Client: My target resembles a (di)nucleoside polyphosphate hydrolase from Planctomycetia, and the site is a largely helical patch of hydrophobic and basic residues.

The target sequence: MLDWIKVAGKLAYDRPTRERLLGYRPVVICLIQSLERDAFLFVQPAAGRGAWMPPQEGIPPNASVEEATSQCLNVELGVSRNQMHFRRSVWLGRKAIPERQGSRDVEFSIRPMQGKAYYGSLSKVAEDTLITCNPAEVSGHEWMSMAEIRDRMTGNSDRKRELLRVLFAKLVQMEL

My starting minibinder: MDDDDADDDDDRIIQRGLIRLIRWLEKDAPDLSDKTKLEIVKIFYHILVEALDLIQSIFSRRRQ

Folding the sequences together gives this model.
């Protein structure tokens, strides 16, 4: 039998669950920092000529941001849980996306899909870790210094540049 | 993006409001079914978010 207190408590304490109720799909943008230096792992999406960005993953129902981060690194990059060191996550904001119907189910939603609810996470990984990209998701990967990131982001859209600036400011207190 | 502090305050208000409602439903509404209690929590959350959005709209206007 459904325990209403456990379900209601999750709504009270778990923001991704609350965002789903309003019709926002939770997603996490996974910032992966080198254990050795101020360098970060960036990927290029397999589809199209996408900009270099940190990997991104939807947060499944009943998964934490940490669990979704671990799954992202494992599925997209072949990084196992014992090779990653989760540090923290932050709320980044909602983005309204008037998307088509037929999107993923939104558990406990009382509205049609409204957009996405973005979280950022920070994990650390040794640079010598074997990265095995999932070719269905990722066409390339590269450890980038801050200077390299700043240079590469000149080719990003304004939206992606702003997202990167907020991500770095909130997670690692660095100005991009 | 300098709305981070306002968003954290809203989250705290929502959490506290939901916790208070849950405690009231547990103690003071024993005749309501578990399904009804959960639906009340969901509806209250939606109403609270809309109220806070309105308040923040007014608050943002003051900052302009």
């Amino acid at each position: 039998m459904l325990d209403w207190i456990k379900v209601a408590g999750k709504l009270a304490y778990d923001r991704p669950t609350r965002e789903r109720l309003l019709g926002y799909r939770p997603v996490v943008i996974c910032l992966i920092q080198s254990l050795e230096r101020d360098a970060f792992l960036f990927v290029q999406p397999a589809a199209g000529r996408g900009a270099w960005m940190p990997p991104q993953e939807g947060i499944p129902p009943n998964a934490s941001v940490e669990e979704a981060t671990s799954q992202c690194l494992n599925v997209e990059l072949g990084v196992s849980r014992n090779q990653m060191h989760f540090r923290r996550s932050v709320w980044l904001g909602r983005k309204a996306i008037p998307e088509r119907q037929g999107s993923r189910d939104v558990e406990f939603s009382i509205r049609p899909m409204q957009g996405k609810a973005y979280y950022g996470s920070l994990s650390k990984v040794a640079e010598d870790t074997l990265i095995t990209c999932n070719p269905a998701e990722v066409s390339g990967h590269e450890w980038m210094s801050m200077a390299e990131i700043r240079d590469r982001m000149t080719g990003n859209s304004d939206r992606k540049r702003e997202l990167l600036r907020v991500l770095f400011a909130k997670l690692v207190q660095m100005e991009l | 993006m300098d709305d981070d502090d306002a968003d954290d305050d809203d989250d705290r208000i929502i959490q506290r409001g939901l916790i208070r409602l849950i405690r009231w439903l547990e103690k003071d509404a024993p005749d309501l079914s578990d399904k009804t209690k959960l639906e009340i929590v969901k509806i209250f959350y939606h109403i609270l978010v809309e109220a806070l959005d309105l308040i923040q709209s007014i608050f943002s206007r003051r900052r302009q």

How do they meet?

Consultant: All structures and binding effects here are computed, not measured. The binder's two helices lay hydrophobic side chains against target Trp4, Ala8, Ala12, Tyr13, Leu21 and Leu22, while binder aspartates pair with target Arg15, Arg18 and Lys170. Each variant edits the baseline, meaning the best binder so far.

Client: Any binding benefit from D11R+V41Y?

Consultant: None. It's a large predicted liability, with no reliable pose. Binder Asp11 forms salt bridges with target Arg15 and Arg18, which would probably repel an arginine. Binder Val41 sits against target Ala8, where tyrosine may not fit. Either edit could be responsible.

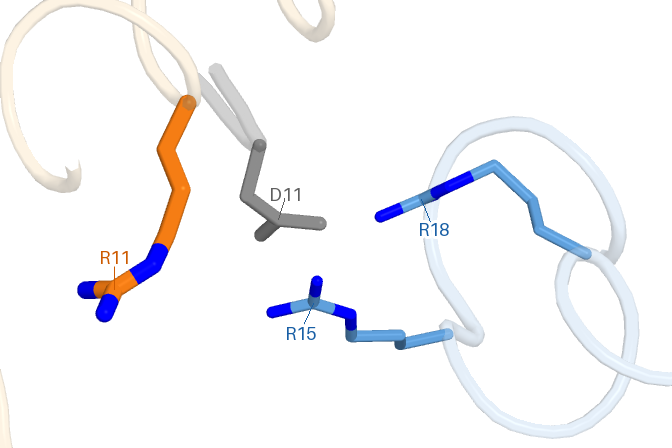
D11R laid onto the earlier pose near target Arg15 and Arg18, with the old side chain gray, the new one orange and target residues blue. Here and below, any dashes link polar atoms that lie close in one sampled model; the discussion ignores those that don't recur across predictions.

Client: Is H46Y tolerated without loss of affinity?

Consultant: Yes, and predicted affinity even improves. In the binder's second helix, His46 touches only target Leu22. Tyrosine keeps that contact and reaches Ile110 and Arg111 in a target loop, so its longer aromatic side chain probably helps by widening the interface. H46Y joins the baseline.

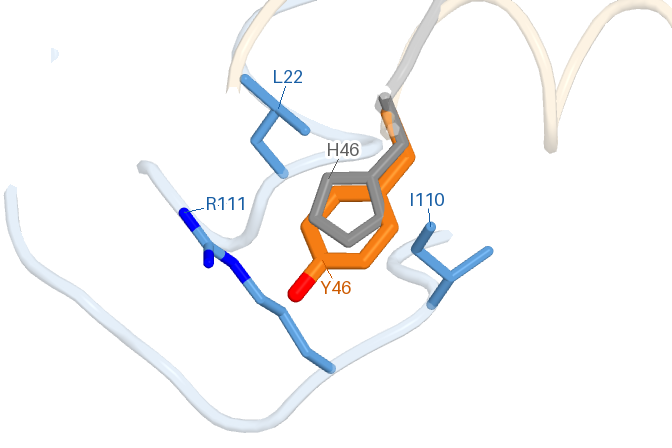
H46Y with target Leu22, Ile110 and Arg111.

Client: I'm worried D8L+I22L+L38Q might wreck binding. Should I be?

Consultant: Yes, binding is predicted to worsen sharply. Binder Leu8 loses the aspartate's salt bridge to target Arg15. Binder Leu22 keeps target Trp4 and Ala8 and adds Ile5, while Gln38 trades target Ala8 for Trp4, bringing a polar amide onto a hydrophobic surface. The pose shifts and other polar contacts break, so no single edit takes the blame.

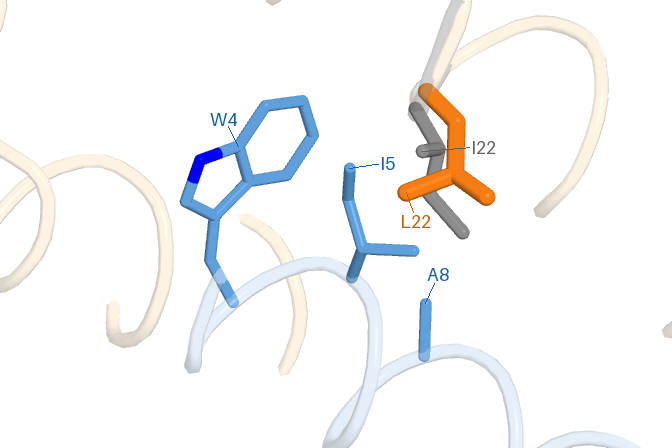
I22L near target Trp4, Ile5 and Ala8, with the old binder laid onto the new pose.

Client: Does binding gain anything from D7Y+L25I+D34W?

Consultant: No, it's predicted to be far weaker. Binder Tyr7 still rests on target Trp91 but loses the aspartate's hydrogen bond to it and the salt bridge to Arg15. Binder Ile25 and Trp34 still touch target Trp4, yet contacts with target Ala8 and Lys170 are lost elsewhere. Lost polar pairing and looser packing may both contribute.

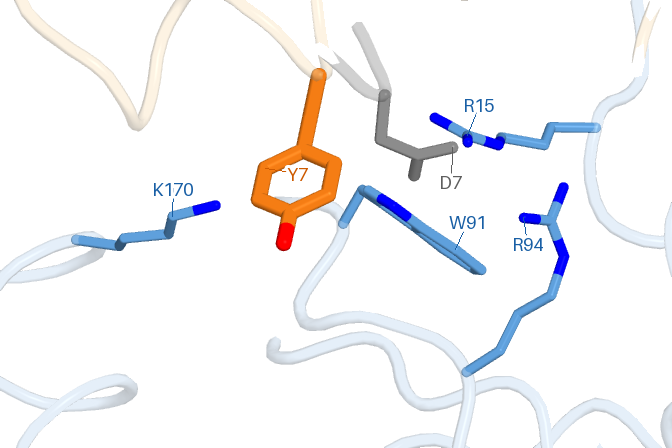
D7Y with target Arg15, Trp91, Arg94 and Lys170.

Client: Can the binder take I22L+V41S without losing affinity?

Consultant: No, predicted affinity falls steeply, and no dependable pose emerges. Binder Ile22 and Val41 meet target Ala8 from different helices. Reshaping one while making the other small and polar plausibly loosens that hydrophobic fit.

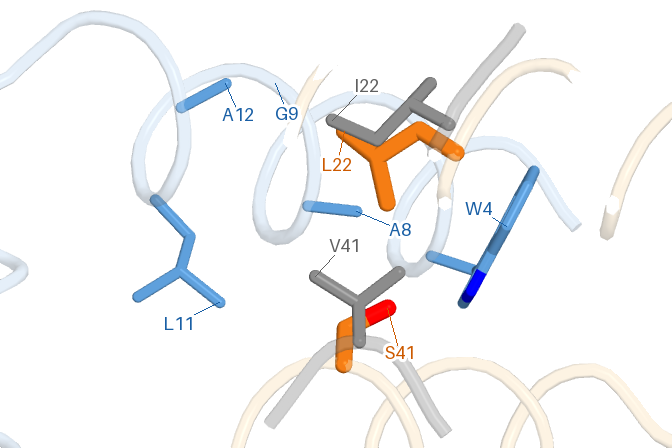
I22L+V41S with target Trp4, Ala8, Leu11 and Ala12.

Client: Should I worry about D11Q+E50R?

Consultant: No, it's predicted to enhance binding. Binder Gln11 gives up both salt bridges but still lies against target Arg15 and hydrogen-bonds to Arg18, so charge seems dispensable there. Binder Glu50 only grazes target Arg111, and Arg50 puts a like charge near it. Binder Asp7 also leaves target Trp91. These contacts don't explain the gain, but both edits carry forward.

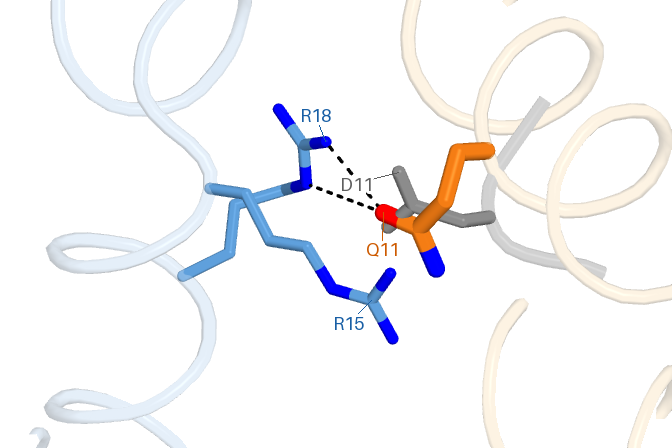
D11Q with target Arg15 and Arg18.

Client: Any benefit from E26F+L38Y?

Consultant: None. It's a major predicted setback, and the binder can't be placed reliably. In the baseline, binder Glu26 touches target Ile5, and Leu38 fits against target Val7 and Ala8. Aromatic rings may be too bulky so near that helix, though their separate effects are unknown.

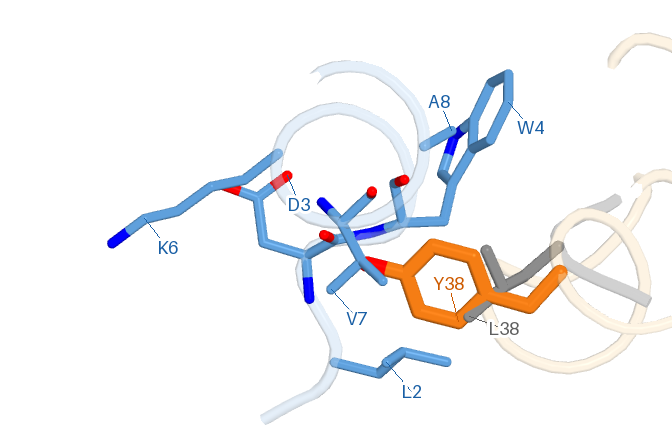
L38Y laid onto the earlier pose near target Trp4, Val7 and Ala8.

Client: Does affinity hold with D7E+I22Y?

Consultant: No, much of the predicted affinity is lost, along with any trustworthy pose. Glutamate keeps the charge that binder Asp7 offers target Arg15, whereas tyrosine adds considerable bulk where binder Ile22 meets target Trp4 and Ala8. Crowding seems the likelier cause, but it isn't isolated.

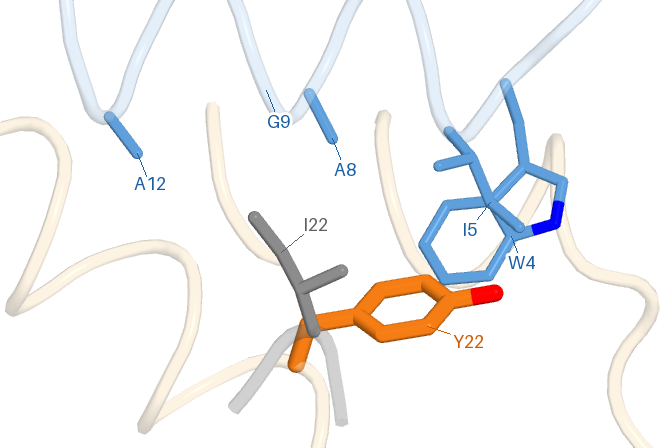
I22Y laid onto the earlier pose near target Trp4, Ile5 and Ala8.

Client: Could Q15E+Y45I hurt binding?

Consultant: Yes, it's expected to hurt badly. Binder Glu15 stays against target Tyr13 but loses the hydrogen bond to Ala12's backbone, presumably because it lacks glutamine's amide donor. Binder Ile45 gains target Leu11 but gives up Leu22 and the hydrogen bond to Arg18's backbone. A new salt bridge from binder Asp53 to target Arg94 evidently doesn't compensate.

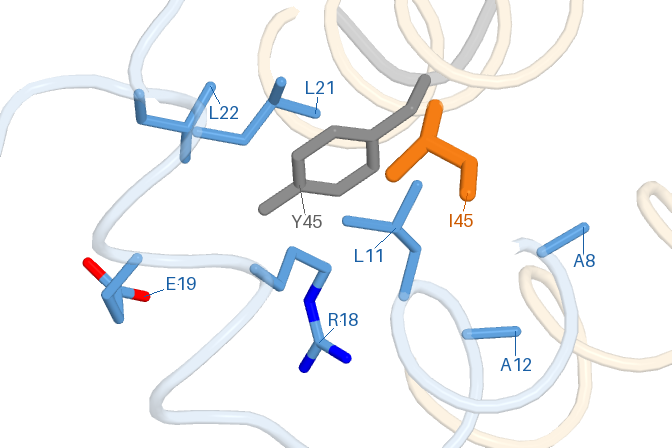
Y45I with target Leu11, Arg18, Leu21 and Leu22.

Client: Is there any advantage in I14D+I19V+D34L?

Consultant: None. Modelled binding is far worse, and the pose is uncertain. Binder Ile14, Ile19 and Asp34 normally touch target Arg18, Tyr13 and Trp4, respectively. Aspartate might seem to suit an arginine neighbor, but it removes hydrophobic surface and forms helices poorly. That's only one possible cause among these edits.

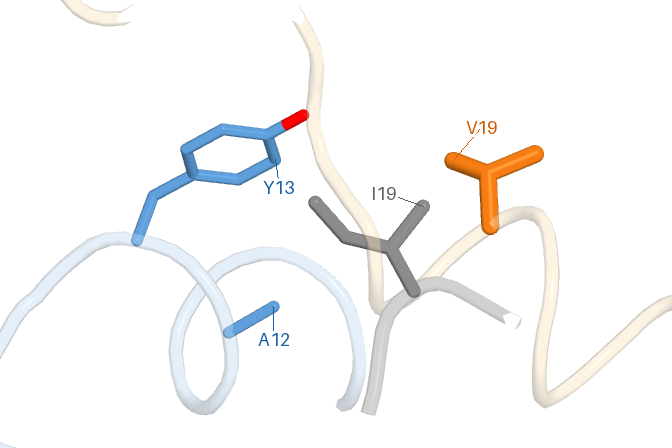
I19V laid onto the earlier pose near target Ala12 and Tyr13.

Client: Is L25E tolerated without loss of affinity?

Consultant: No, predicted affinity drops sharply, leaving no credible pose. Leu25, in the binder's first helix, lies against target Trp4. Since this edit stands alone, it suggests that the indole ring needs a hydrophobic partner here, and that burying a carboxylate is too costly.

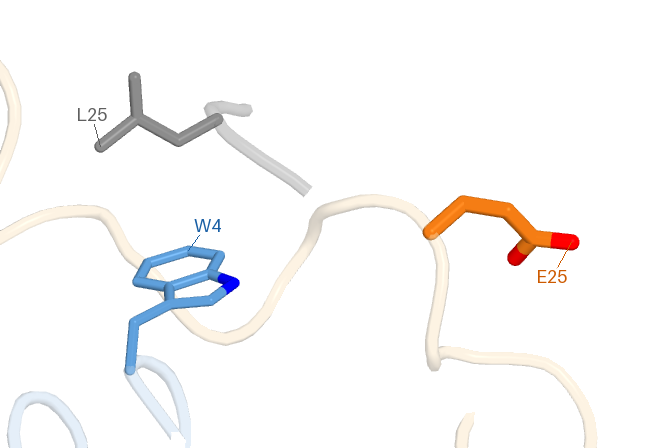
L25E laid onto the earlier pose near target Trp4.

Client: I'm worried D2S+Y45F+V49S might spoil binding. Should I be?

Consultant: No, binding is predicted to improve. Binder Phe45 loses the hydrogen bond to target Arg18's backbone but keeps the ring's packing and adds target Leu11. Binder Leu18 also reaches Leu11, while binder Ile14 leaves Arg18. Ser49 touches target Leu22 as valine does, and binder position 2 makes no lasting contact either way. All three edits enter the baseline, with no individual credit.

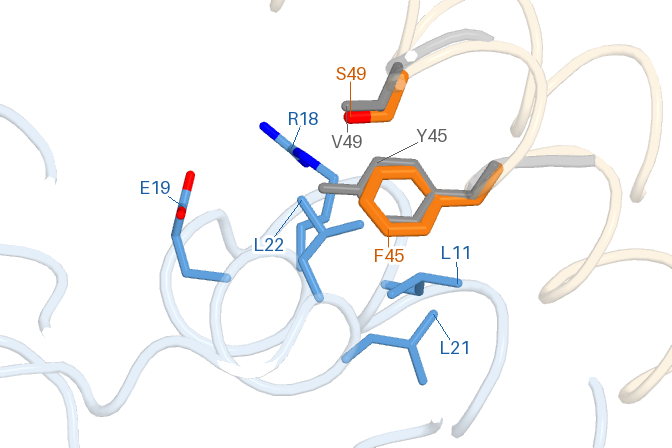
Y45F+V49S with target Leu11, Arg18, Leu21 and Leu22.

Client: Any binding benefit from the reversal, F45Y?

Consultant: No benefit and no harm are predicted, so Phe45 stays. Tyrosine regains the hydrogen bond to target Arg18's backbone and loses Leu11, apparently an even trade. This suggests that the preceding gain owes more to V49S or D2S, and that either ring suits this spot.

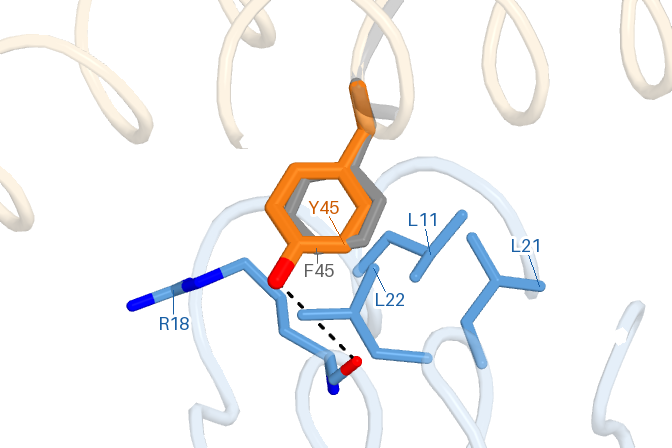
F45Y with target Leu11, Arg18, Leu21 and Leu22.

Client: Is I19V tolerated by itself?

Consultant: Yes, with predicted affinity about unchanged. The smaller valine still reaches target Tyr13, although binder Gln15 loses its hydrogen bond to target Ala12. That points toward I14D or D34L as the trouble in the earlier combination. The baseline keeps Ile19.

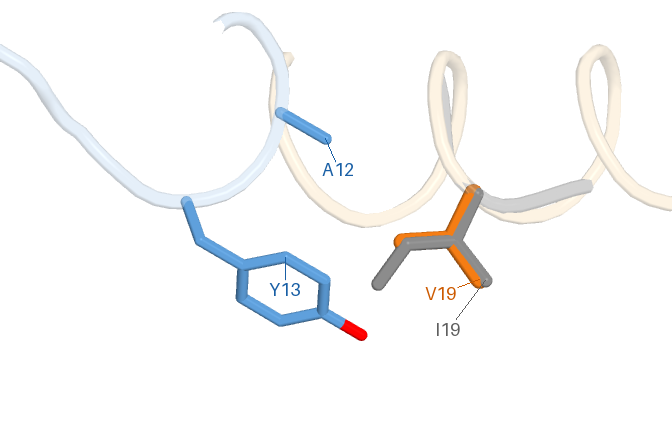
I19V with target Ala12 and Tyr13.

Client: Should W24E+E26Q concern me?

Consultant: Yes, computed binding is much worse, with no settled pose. Binder Glu26 touches target Ile5, and glutamine is similar in size. Binder Trp24 has no consistent target contact, so any harm from replacing it may be indirect, perhaps through the binder's own fold.

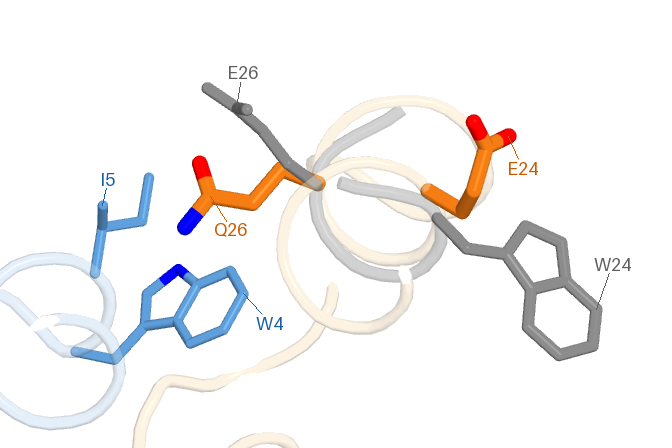
W24E+E26Q laid onto the earlier pose near target Trp4 and Ile5.

Client: Would binding benefit from G17S+I19V+W24E?

Consultant: No, it's a severe predicted liability, again without a reliable pose. I19V, beside target Tyr13, is neutral alone, so suspicion falls on binder positions 17 and 24, though neither steadily touches the target. W24E now appears in two poor variants, but G17S isn't cleared.

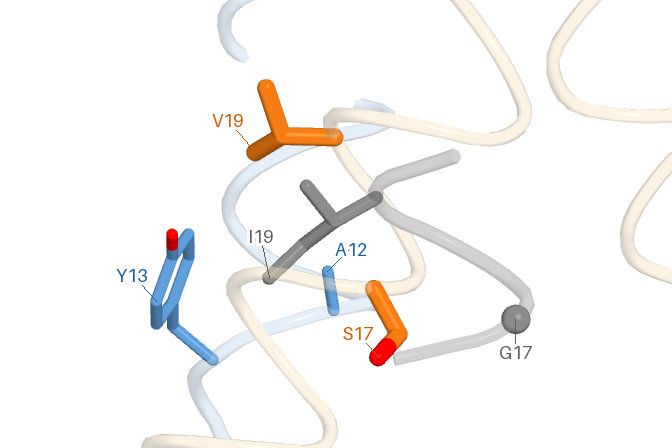
G17S+I19V laid onto the earlier pose near target Ala12 and Tyr13.

Client: Is affinity preserved with R16E+E26Q+D53E?

Consultant: Yes, predicted affinity is about the same, and the baseline stands. Binder position 16 stays off the interface, and Gln26 keeps the contact with target Ile5. Binder Glu53 forms a salt bridge with target Arg94, which the shorter aspartate only brushes, yet no net gain follows. Tolerance of E26Q here adds to the case against W24E.

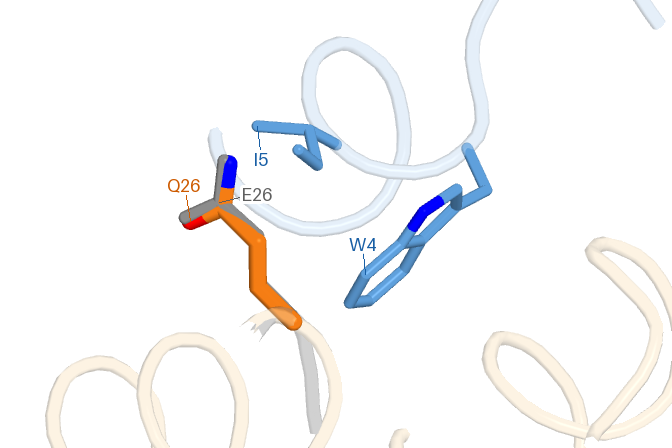
E26Q with target Trp4 and Ile5.

Client: I'm worried K37W+L38I+K42Y might wreck binding. Should I be?

Consultant: Yes, binding is predicted to worsen greatly, and no convincing pose remains. Binder Lys37 lies against target Trp4, Leu38 against target Val7 and Ala8, and Lys42 against target Leu21. Replacing flexible lysines with rigid rings and moving leucine's branch point may disrupt this close fit, but the effects can't be separated.

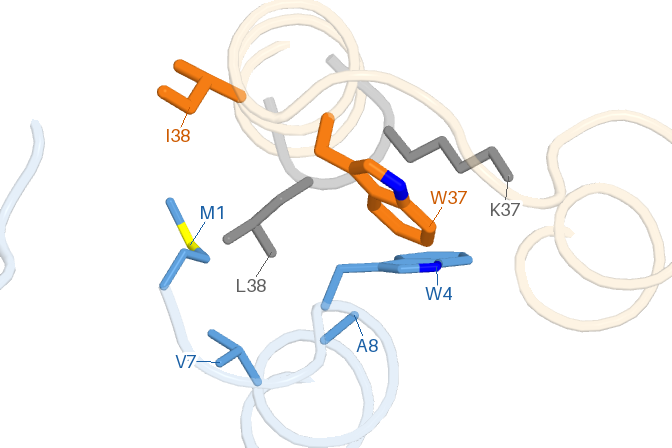
K37W+L38I laid onto the earlier pose near target Met1, Trp4, Val7 and Ala8.

Client: Which design comes out best?

Consultant: The one carrying D2S+D11Q+Y45F+H46Y+V49S+E50R. Its predicted binding is far better than the starting design's, and its interface is modelled with confidence.

Its sequence: MSDDDADDDDQRIIQRGLIRLIRWLEKDAPDLSDKTKLEIVKIFFYILSRALDLIQSIFSRRRQ

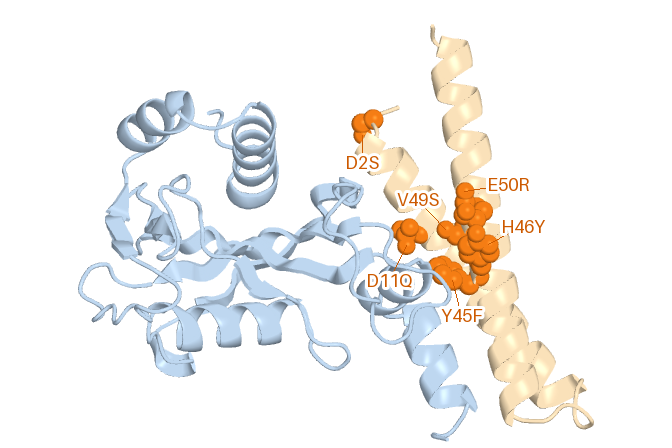
The whole final complex, with the target pale blue, the binder pale orange and side chains that differ from the start as orange spheres.

Client: So what does this target want from a binder?

Consultant: The predictions favor aliphatic side chains at binder positions 18, 22, 25, 38 and 41, fitted against the target helix from Trp4 to Ala12, with isoleucine or valine at 19 beside target Tyr13. They favor phenylalanine or tyrosine at 45, against target Arg18, Leu21 and Leu22, and tyrosine at 46 to reach the target loop. Serine suffices at 49.

Around that core, the favored design pairs binder Asp4 and Asp7 with target Lys170 and Arg15, and uses Gln11 and Gln15 for hydrogen bonds. The clearest thing to avoid is glutamate at 25. Combined edits also argue, less directly, against bulky or polar replacements facing target Ala8, arginine at binder position 11, and replacing binder Trp24 with glutamate.